The starting design is an antibody Fv that sits on a largely helical face of a Streptomyces phage integrase central domain-containing protein.

Target: MKTFARKVDAEAERTKMESRLNDGSYRDPAAARVKFAEVAESWLAAQLRLKRSTRSRYRGVLDVHVIPKWGTTPLDRIHFEDIAEWLADLLSSEATGGRKLSPRSVRKAYVVLSRVLGYAVKARRLAANPAVGVPCRR

Starting design: VH: QVQLVQSGAEVKKPGASVKVSCKAFGYTFDEHIMHWVRQAPGQGLEWVGWIYPDDGETRYAQKFQGRVTMTRDTSISTAYMELSRLRSDDTAVYYCARQNHTLLRALDSWGQGTMVTVSS VL: DIQMTQSPSSVSASVGDRVTIACQASQHINYNLNWYQQRPGKAPQLLIYAADSLLSGVPSRFSGSGSGTDFTLTINSLQPEDFATYYCQQNKLVSFTFGGGTKLEIK

Predicted complex (target, then binder):
Amino acid sequence: MKTFARKVDAEAERTKMESRLNDGSYRDPAAARVKFAEVAESWLAAQLRLKRSTRSRYRGVLDVHVIPKWGTTPLDRIHFEDIAEWLADLLSSEATGGRKLSPRSVRKAYVVLSRVLGYAVKARRLAANPAVGVPCRR
Amino acid sequence: QVQLVQSGAEVKKPGASVKVSCKAFGYTFDEHIMHWVRQAPGQGLEWVGWIYPDDGETRYAQKFQGRVTMTRDTSISTAYMELSRLRSDDTAVYYCARQNHTLLRALDSWGQGTMVTVSS
Amino acid sequence: DIQMTQSPSSVSASVGDRVTIACQASQHINYNLNWYQQRPGKAPQLLIYAADSLLSGVPSRFSGSGSGTDFTLTINSLQPEDFATYYCQQNKLVSFTFGGGTKLEIK
């Protein structure tokens, strides 16, 4: 049964995590493999005091610029040099399907990426924020 | 319940323009990208482009660049697609479809389709 | 652009059969692959997103697998309502691309 196979797989993963918690040496082996989009949704949902217009702007930046590149990427596969390359690509028409972004729009994409990754660090899903120190023009 | 209701069928001559509407119900229209996808009779699905209703930003498939314009009116939760300089091979059903951010940008709700016939 | 190639273009099967439909991307798209069902005369409907995540309300006989460039939709124990056309679609890029479709017909 296909549904049963997925349920068994999920139960096995939960049991493995619980065993590591019990012996006091817990490090969630899948914590940094969680996909960026899941964390991005959690981050935006956690912004409870934002005005609707600010949430909508963040939603737009995520859906248009950040998630297309990073959404299905595991957190532990997001590296400093890849972020730098991505930001350079956003200034190029080839990377955006024939439409380059202004430096201001590139900076908005960078800030949102960095905030989501910072949230992932606070949530203990990532040891350090790989976006810190990446060059991004003002 | 999310629902997308499209304008009715159109018959056009070559060289004319058509404007199809898509009215959204049951969700916050401004917060979800709206896509347009067409299907020629007996053929597969072809992506035309999208609009983000919040700020009106658009992206078009290369083959439609210069002929398609996507707009919206947020006060009535309605998206529009206008295709100009129509040709017989633009005959198709035109669908609007909502991008759902909680489903990793999949298209989870589709309009019923609008048949546009271009007869020469 | 990322080209999406589906195979076969059509398949004949009987109620109760298992059917597998393949989709191949021209470049690596991670898990950015969705599956849609289109019944005759109807709009497409989302079945599976992110390669293998079943949309709520879709029967468990549908499953998706794959990553990178090679993806599969599997339908177990076909039902009469499953005879339709199936499309894969990539959303790694902001410009979406659909596969050519696979028509599933009753034998």

Every structure and binding outcome here is computed, not measured. Numbering runs sequentially along each chain, rather than by an antibody scheme. Binder residues are marked heavy or light; all others are the target's.

Heavy D30 forms a salt bridge with R52, heavy Y52 hydrogen-bonds to S56 and the G60 backbone, and heavy W50 rests against V64. In CDR-H3, heavy H101 lies against E41 and R59, heavy L104 against A37, and heavy R105 against I67 and P68. Light N32 hydrogen-bonds to T72, and light V94 touches P68. Each design is built on and compared with the reference, the best design so far.

## Design 1

Is heavy E57→V likely to strengthen binding?

Prediction: No, it probably weakens it. Heavy E57 only grazes V64, H65 and R99, and the valine variant cannot be placed reliably, so contacts do not explain the loss. The start remains the reference.

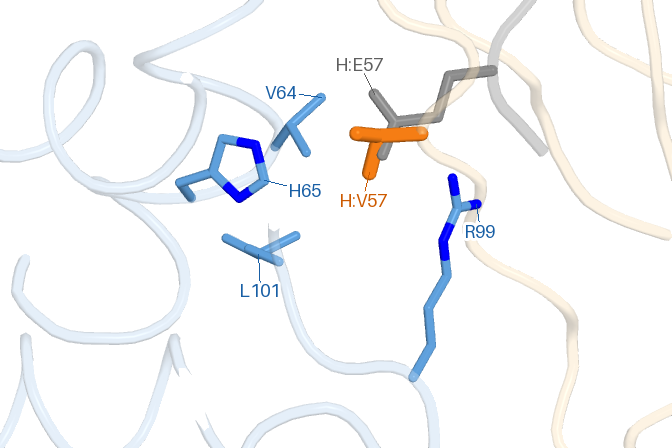
Heavy E57→V near target V64, H65 and R99, with the old side chain gray, the new one orange and target residues blue. Dashes in these pictures mark polar contacts in a single prediction; only those that persist from model to model count as bonds in the text.

## Design 2

Would heavy L104→M + light K92→Y + light L93→G make a stronger or a weaker candidate?

Prediction: Much stronger, it seems. Heavy M104 extends the leucine's contact with A37 to K35 and E38. Light Y92 hydrogen-bonds to K69, where the lysine merely brushed P68. Light G93 makes a backbone-to-backbone hydrogen bond with P68, where the leucine had no lasting contact. No single mutation can be credited, and all three enter the new reference.

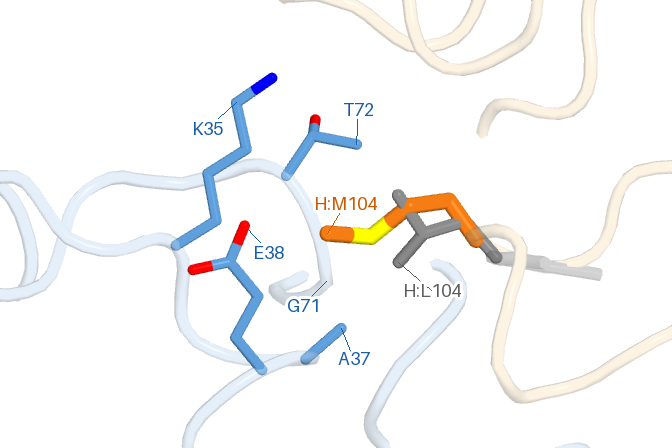
Heavy L104→M beside target K35, A37 and E38.

## Design 3

Is heavy Y52→D + heavy R105→K + light Y31→L a better binder, a worse one, or equivalent?

Prediction: A far worse binder. In the reference, heavy Y52 bonds to the backbone of S56 and G60, heavy R105 lies against I67 and P68, and light Y31 covers K35 and T72. The variant has no dependable placement, and the three effects cannot be separated.

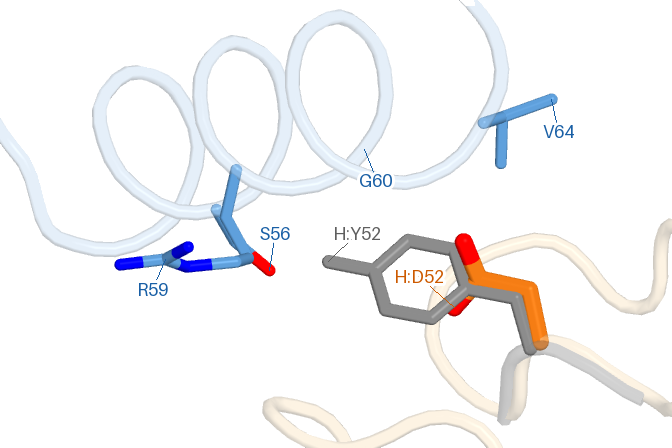
Heavy Y52→D, laid onto the reference pose, near target S56, R59, G60 and V64.

## Design 4

What does heavy D54→G + light H28→Y do to affinity?

Prediction: It leaves it about unchanged. Glycine gives up the hydrogen bond from heavy D54 to S56, while neither light H28 nor its replacement holds a steady contact. That bond appears dispensable, but the reference stays.

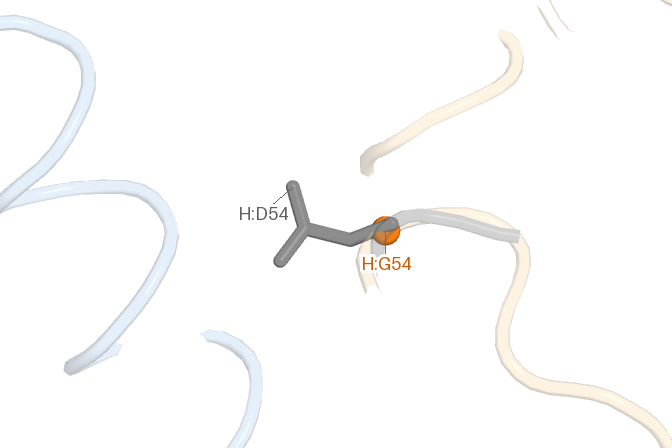
Heavy D54→G, with the reference laid onto the new pose and no target residue close enough to draw.

## Design 5

Is light Y31→H + light N32→L + light Y92→D likely to strengthen binding?

Prediction: No, it probably weakens it greatly. The binder sits differently. Light H31 meets R20 and bonds to E38, leaving the tyrosine's place on K35 and T72. Light L32 lies against A37 and E38, and light D92 makes only glancing contacts. Their predecessors' hydrogen bonds, to T72 and K69 respectively, are gone and may have helped hold the original orientation.

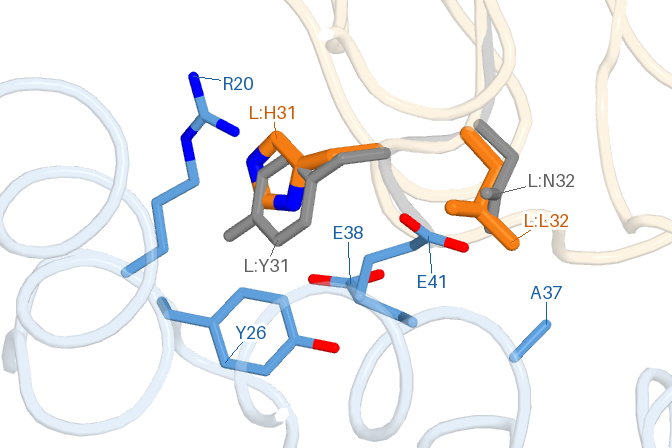
Light Y31→H + light N32→L near target R20, A37 and E38, with the reference laid onto the new pose.

## Design 6

Would heavy R59→H + light N30→S make a stronger or a weaker candidate?

Prediction: Weaker, it seems. Histidine eases the positive charge beside target R99, and light S30 turns a faint contact with T72 into a hydrogen bond. Both look helpful, so these contacts do not explain the result. Elsewhere, heavy M104 loses touch with E38, which may contribute.

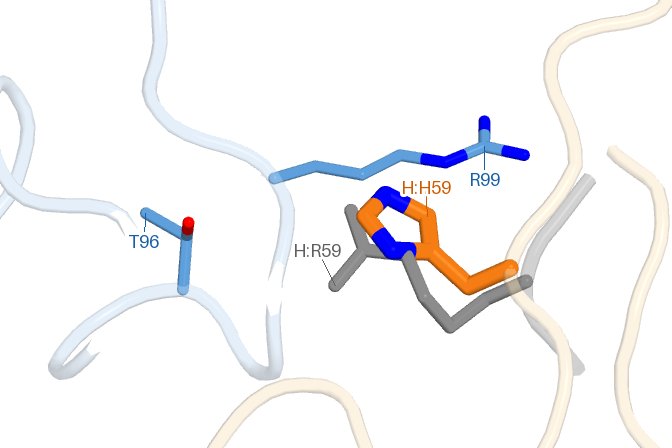
Heavy R59→H near target T96 and R99.

## Design 7

Is heavy E31→L + heavy Y52→T + light Y31→F better, worse, or equivalent?

Prediction: A worse binder. Heavy position 31 stays marginal, and light F31 keeps the ring's contacts with K35 and T72. Heavy T52 only skims V64, losing the tyrosine's bonds to the S56 and G60 backbone. Its shorter reach is a plausible cause, though not tested alone.

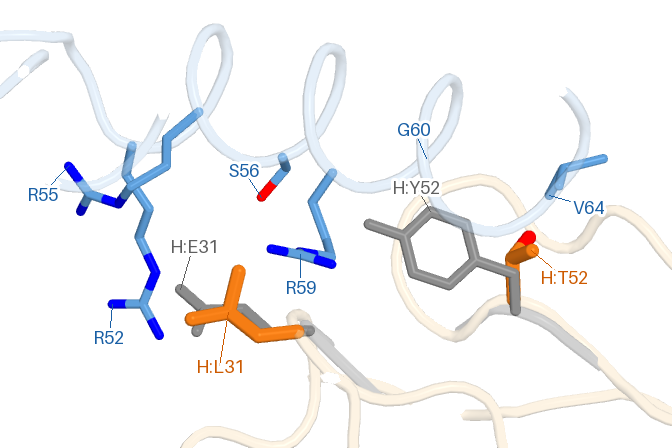
Heavy Y52→T + heavy E31→L near target R52, S56, R59, G60 and V64.

## Design 8

What does heavy T28→V do to affinity?

Prediction: It leaves it essentially unchanged. The two similarly sized side chains both just brush R52, suggesting that the hydroxyl matters little here. The reference keeps threonine.

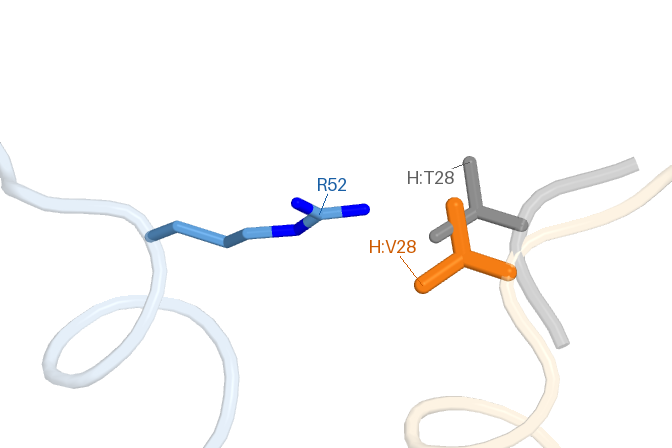
Heavy T28→V beside target R52.

## Design 9

Is heavy Q99→K likely to strengthen binding?

Prediction: No, it probably weakens it sharply. Heavy Q99 makes slight contact with D63, which might seem a good partner for lysine, yet the variant finds no reliable fit. That contact does not explain so large a loss; glutamine may instead support the shape of CDR-H3.

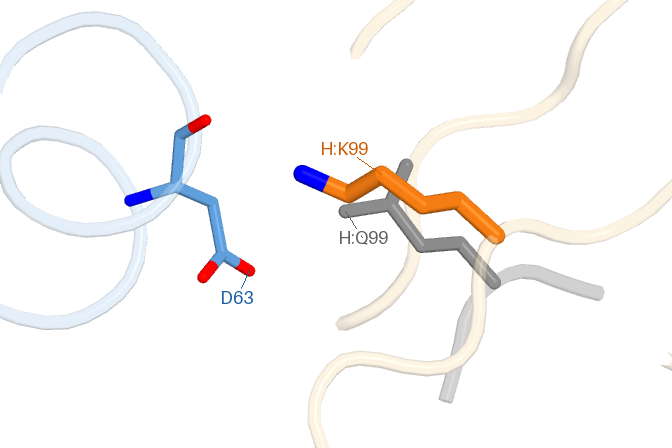
Heavy Q99→K beside target D63.

## Design 10

Would light G93→N make a stronger or a weaker candidate?

Prediction: Much weaker, it seems. The backbone hydrogen bond with P68 fades to a passing contact. Light V94 gains contact with V64, but heavy Y52 loses its bond to G60, heavy D54 its bond to S56, and heavy M104 its contact with E38. Glycine probably permits a close backbone approach that neither asparagine nor the original leucine allows.

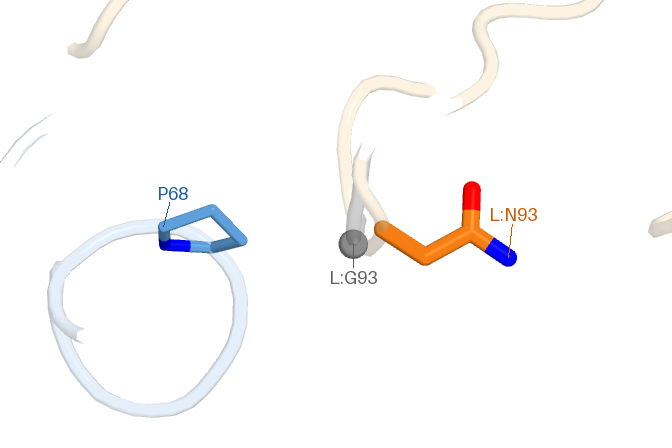
Light G93→N beside target P68.

## Design 11

Is heavy R59→E + light Y31→E + light N32→D better, worse, or equivalent?

Prediction: A far worse binder. Acids near R99 and K35 look complementary, but no convincing arrangement emerges. The mutations remove the light Y31 ring from K35 and T72 and put a charge where light N32 bonds to T72. Those costs may outweigh any attraction.

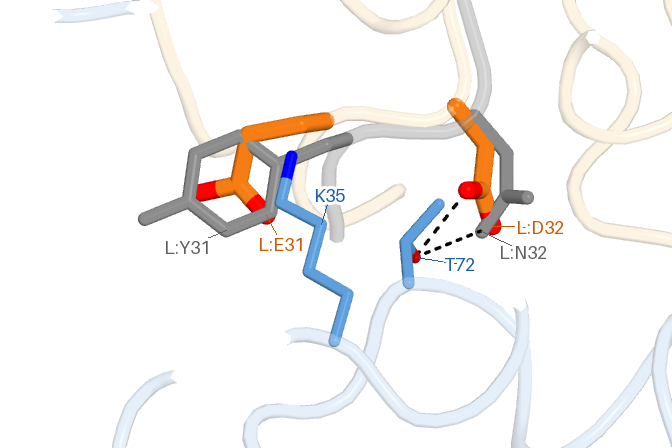
Light N32→D + light Y31→E near target K35 and T72.

## Design 12

What does heavy R105→K alone do to affinity?

Prediction: It lowers it greatly. Arginine rests on I67 and P68, whereas the lysine variant cannot be positioned with confidence. Both are positive, so arginine's reach and flat guanidinium group probably matter beyond charge. This mutation could suffice to explain design 3.

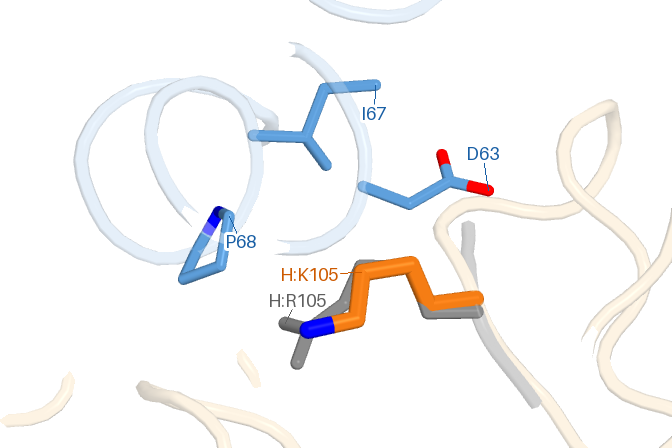
Heavy R105→K near target D63, I67 and P68.

## Design 13

Is heavy M104→F likely to strengthen binding?

Prediction: Yes, likely. Phenylalanine keeps methionine's contacts with K35, A37 and E38 and also reaches G71 and T72, while the light Y31 backbone gains a hydrogen bond to T72. A broad ring seems to span this helix and loop better. This design becomes the reference.

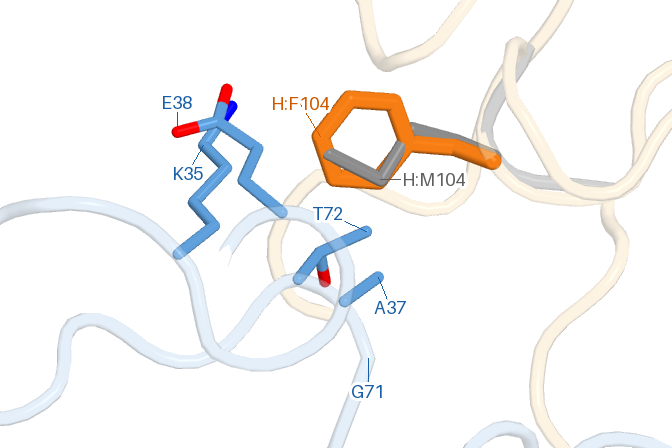
Heavy M104→F among target K35, A37, E38, G71 and T72.

## Design 14

Would heavy D54→G + light V94→N make a stronger or a weaker candidate?

Prediction: Stronger, it seems. Light N94 retains valine's contact with P68 and adds a hydrogen bond to the V64 backbone. Heavy G54 loses what is by now a faint contact with S56. Since design 4 included that glycine with little effect, asparagine is the likelier contributor, though it is not tested alone. Both mutations are kept.

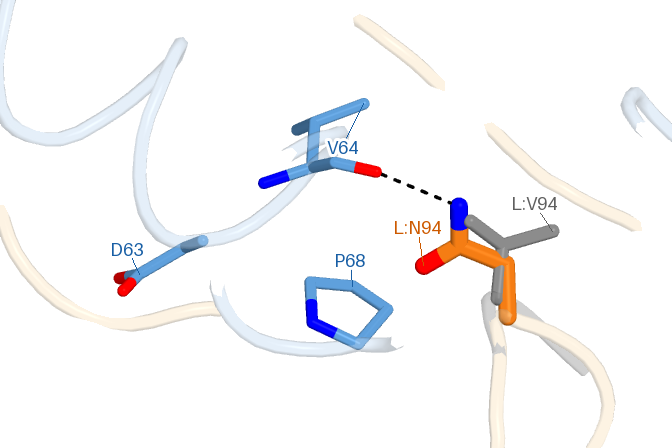
Light V94→N near target D63, V64 and P68.

## What the predictions favor

Design 14 is the best overall, with a confidently modelled interface and far better predicted binding than the start. It carries heavy D54→G + heavy L104→F + light K92→Y + light L93→G + light V94→N.

Final design: VH: QVQLVQSGAEVKKPGASVKVSCKAFGYTFDEHIMHWVRQAPGQGLEWVGWIYPGDGETRYAQKFQGRVTMTRDTSISTAYMELSRLRSDDTAVYYCARQNHTLFRALDSWGQGTMVTVSS VL: DIQMTQSPSSVSASVGDRVTIACQASQHINYNLNWYQQRPGKAPQLLIYAADSLLSGVPSRFSGSGSGTDFTLTINSLQPEDFATYYCQQNYGNSFTFGGGTKLEIK

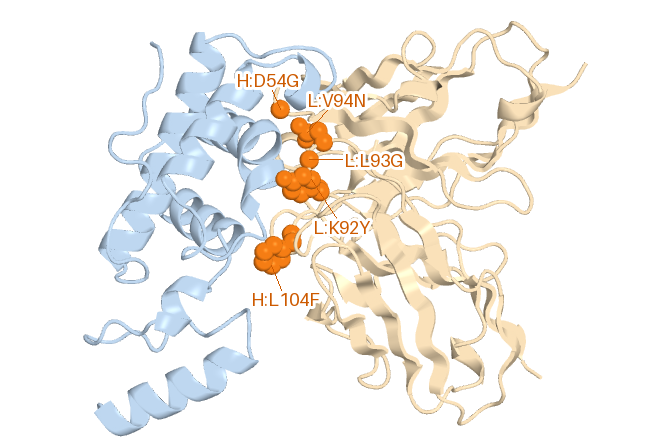
The final complex, with the target pale blue, the binder pale orange and side chains that differ from the start as orange spheres.

On the heavy chain, the predictions favor a broad aromatic at position 104, spanning K35, A37, E38, G71 and T72, and arginine at 105 against I67 and P68. Heavy I33, heavy W50, heavy Y52 and heavy H101 supply packing around E41, R59, G60, D63 and V64.

On the light chain, they favor a ring at 31 over K35 and T72, with uncharged hydrogen-bonding partners nearby: asparagine at 32 for T72, tyrosine at 92 for K69, glycine at 93 for the P68 backbone, and asparagine at 94 for the V64 backbone.

They argue against lysine at heavy 99 or 105, valine at heavy 57, and added bulk at light 93. Combinations that shorten heavy Y52 or put acids at light 31, 32 or 92 also fare poorly, even where a positive target residue lies close by.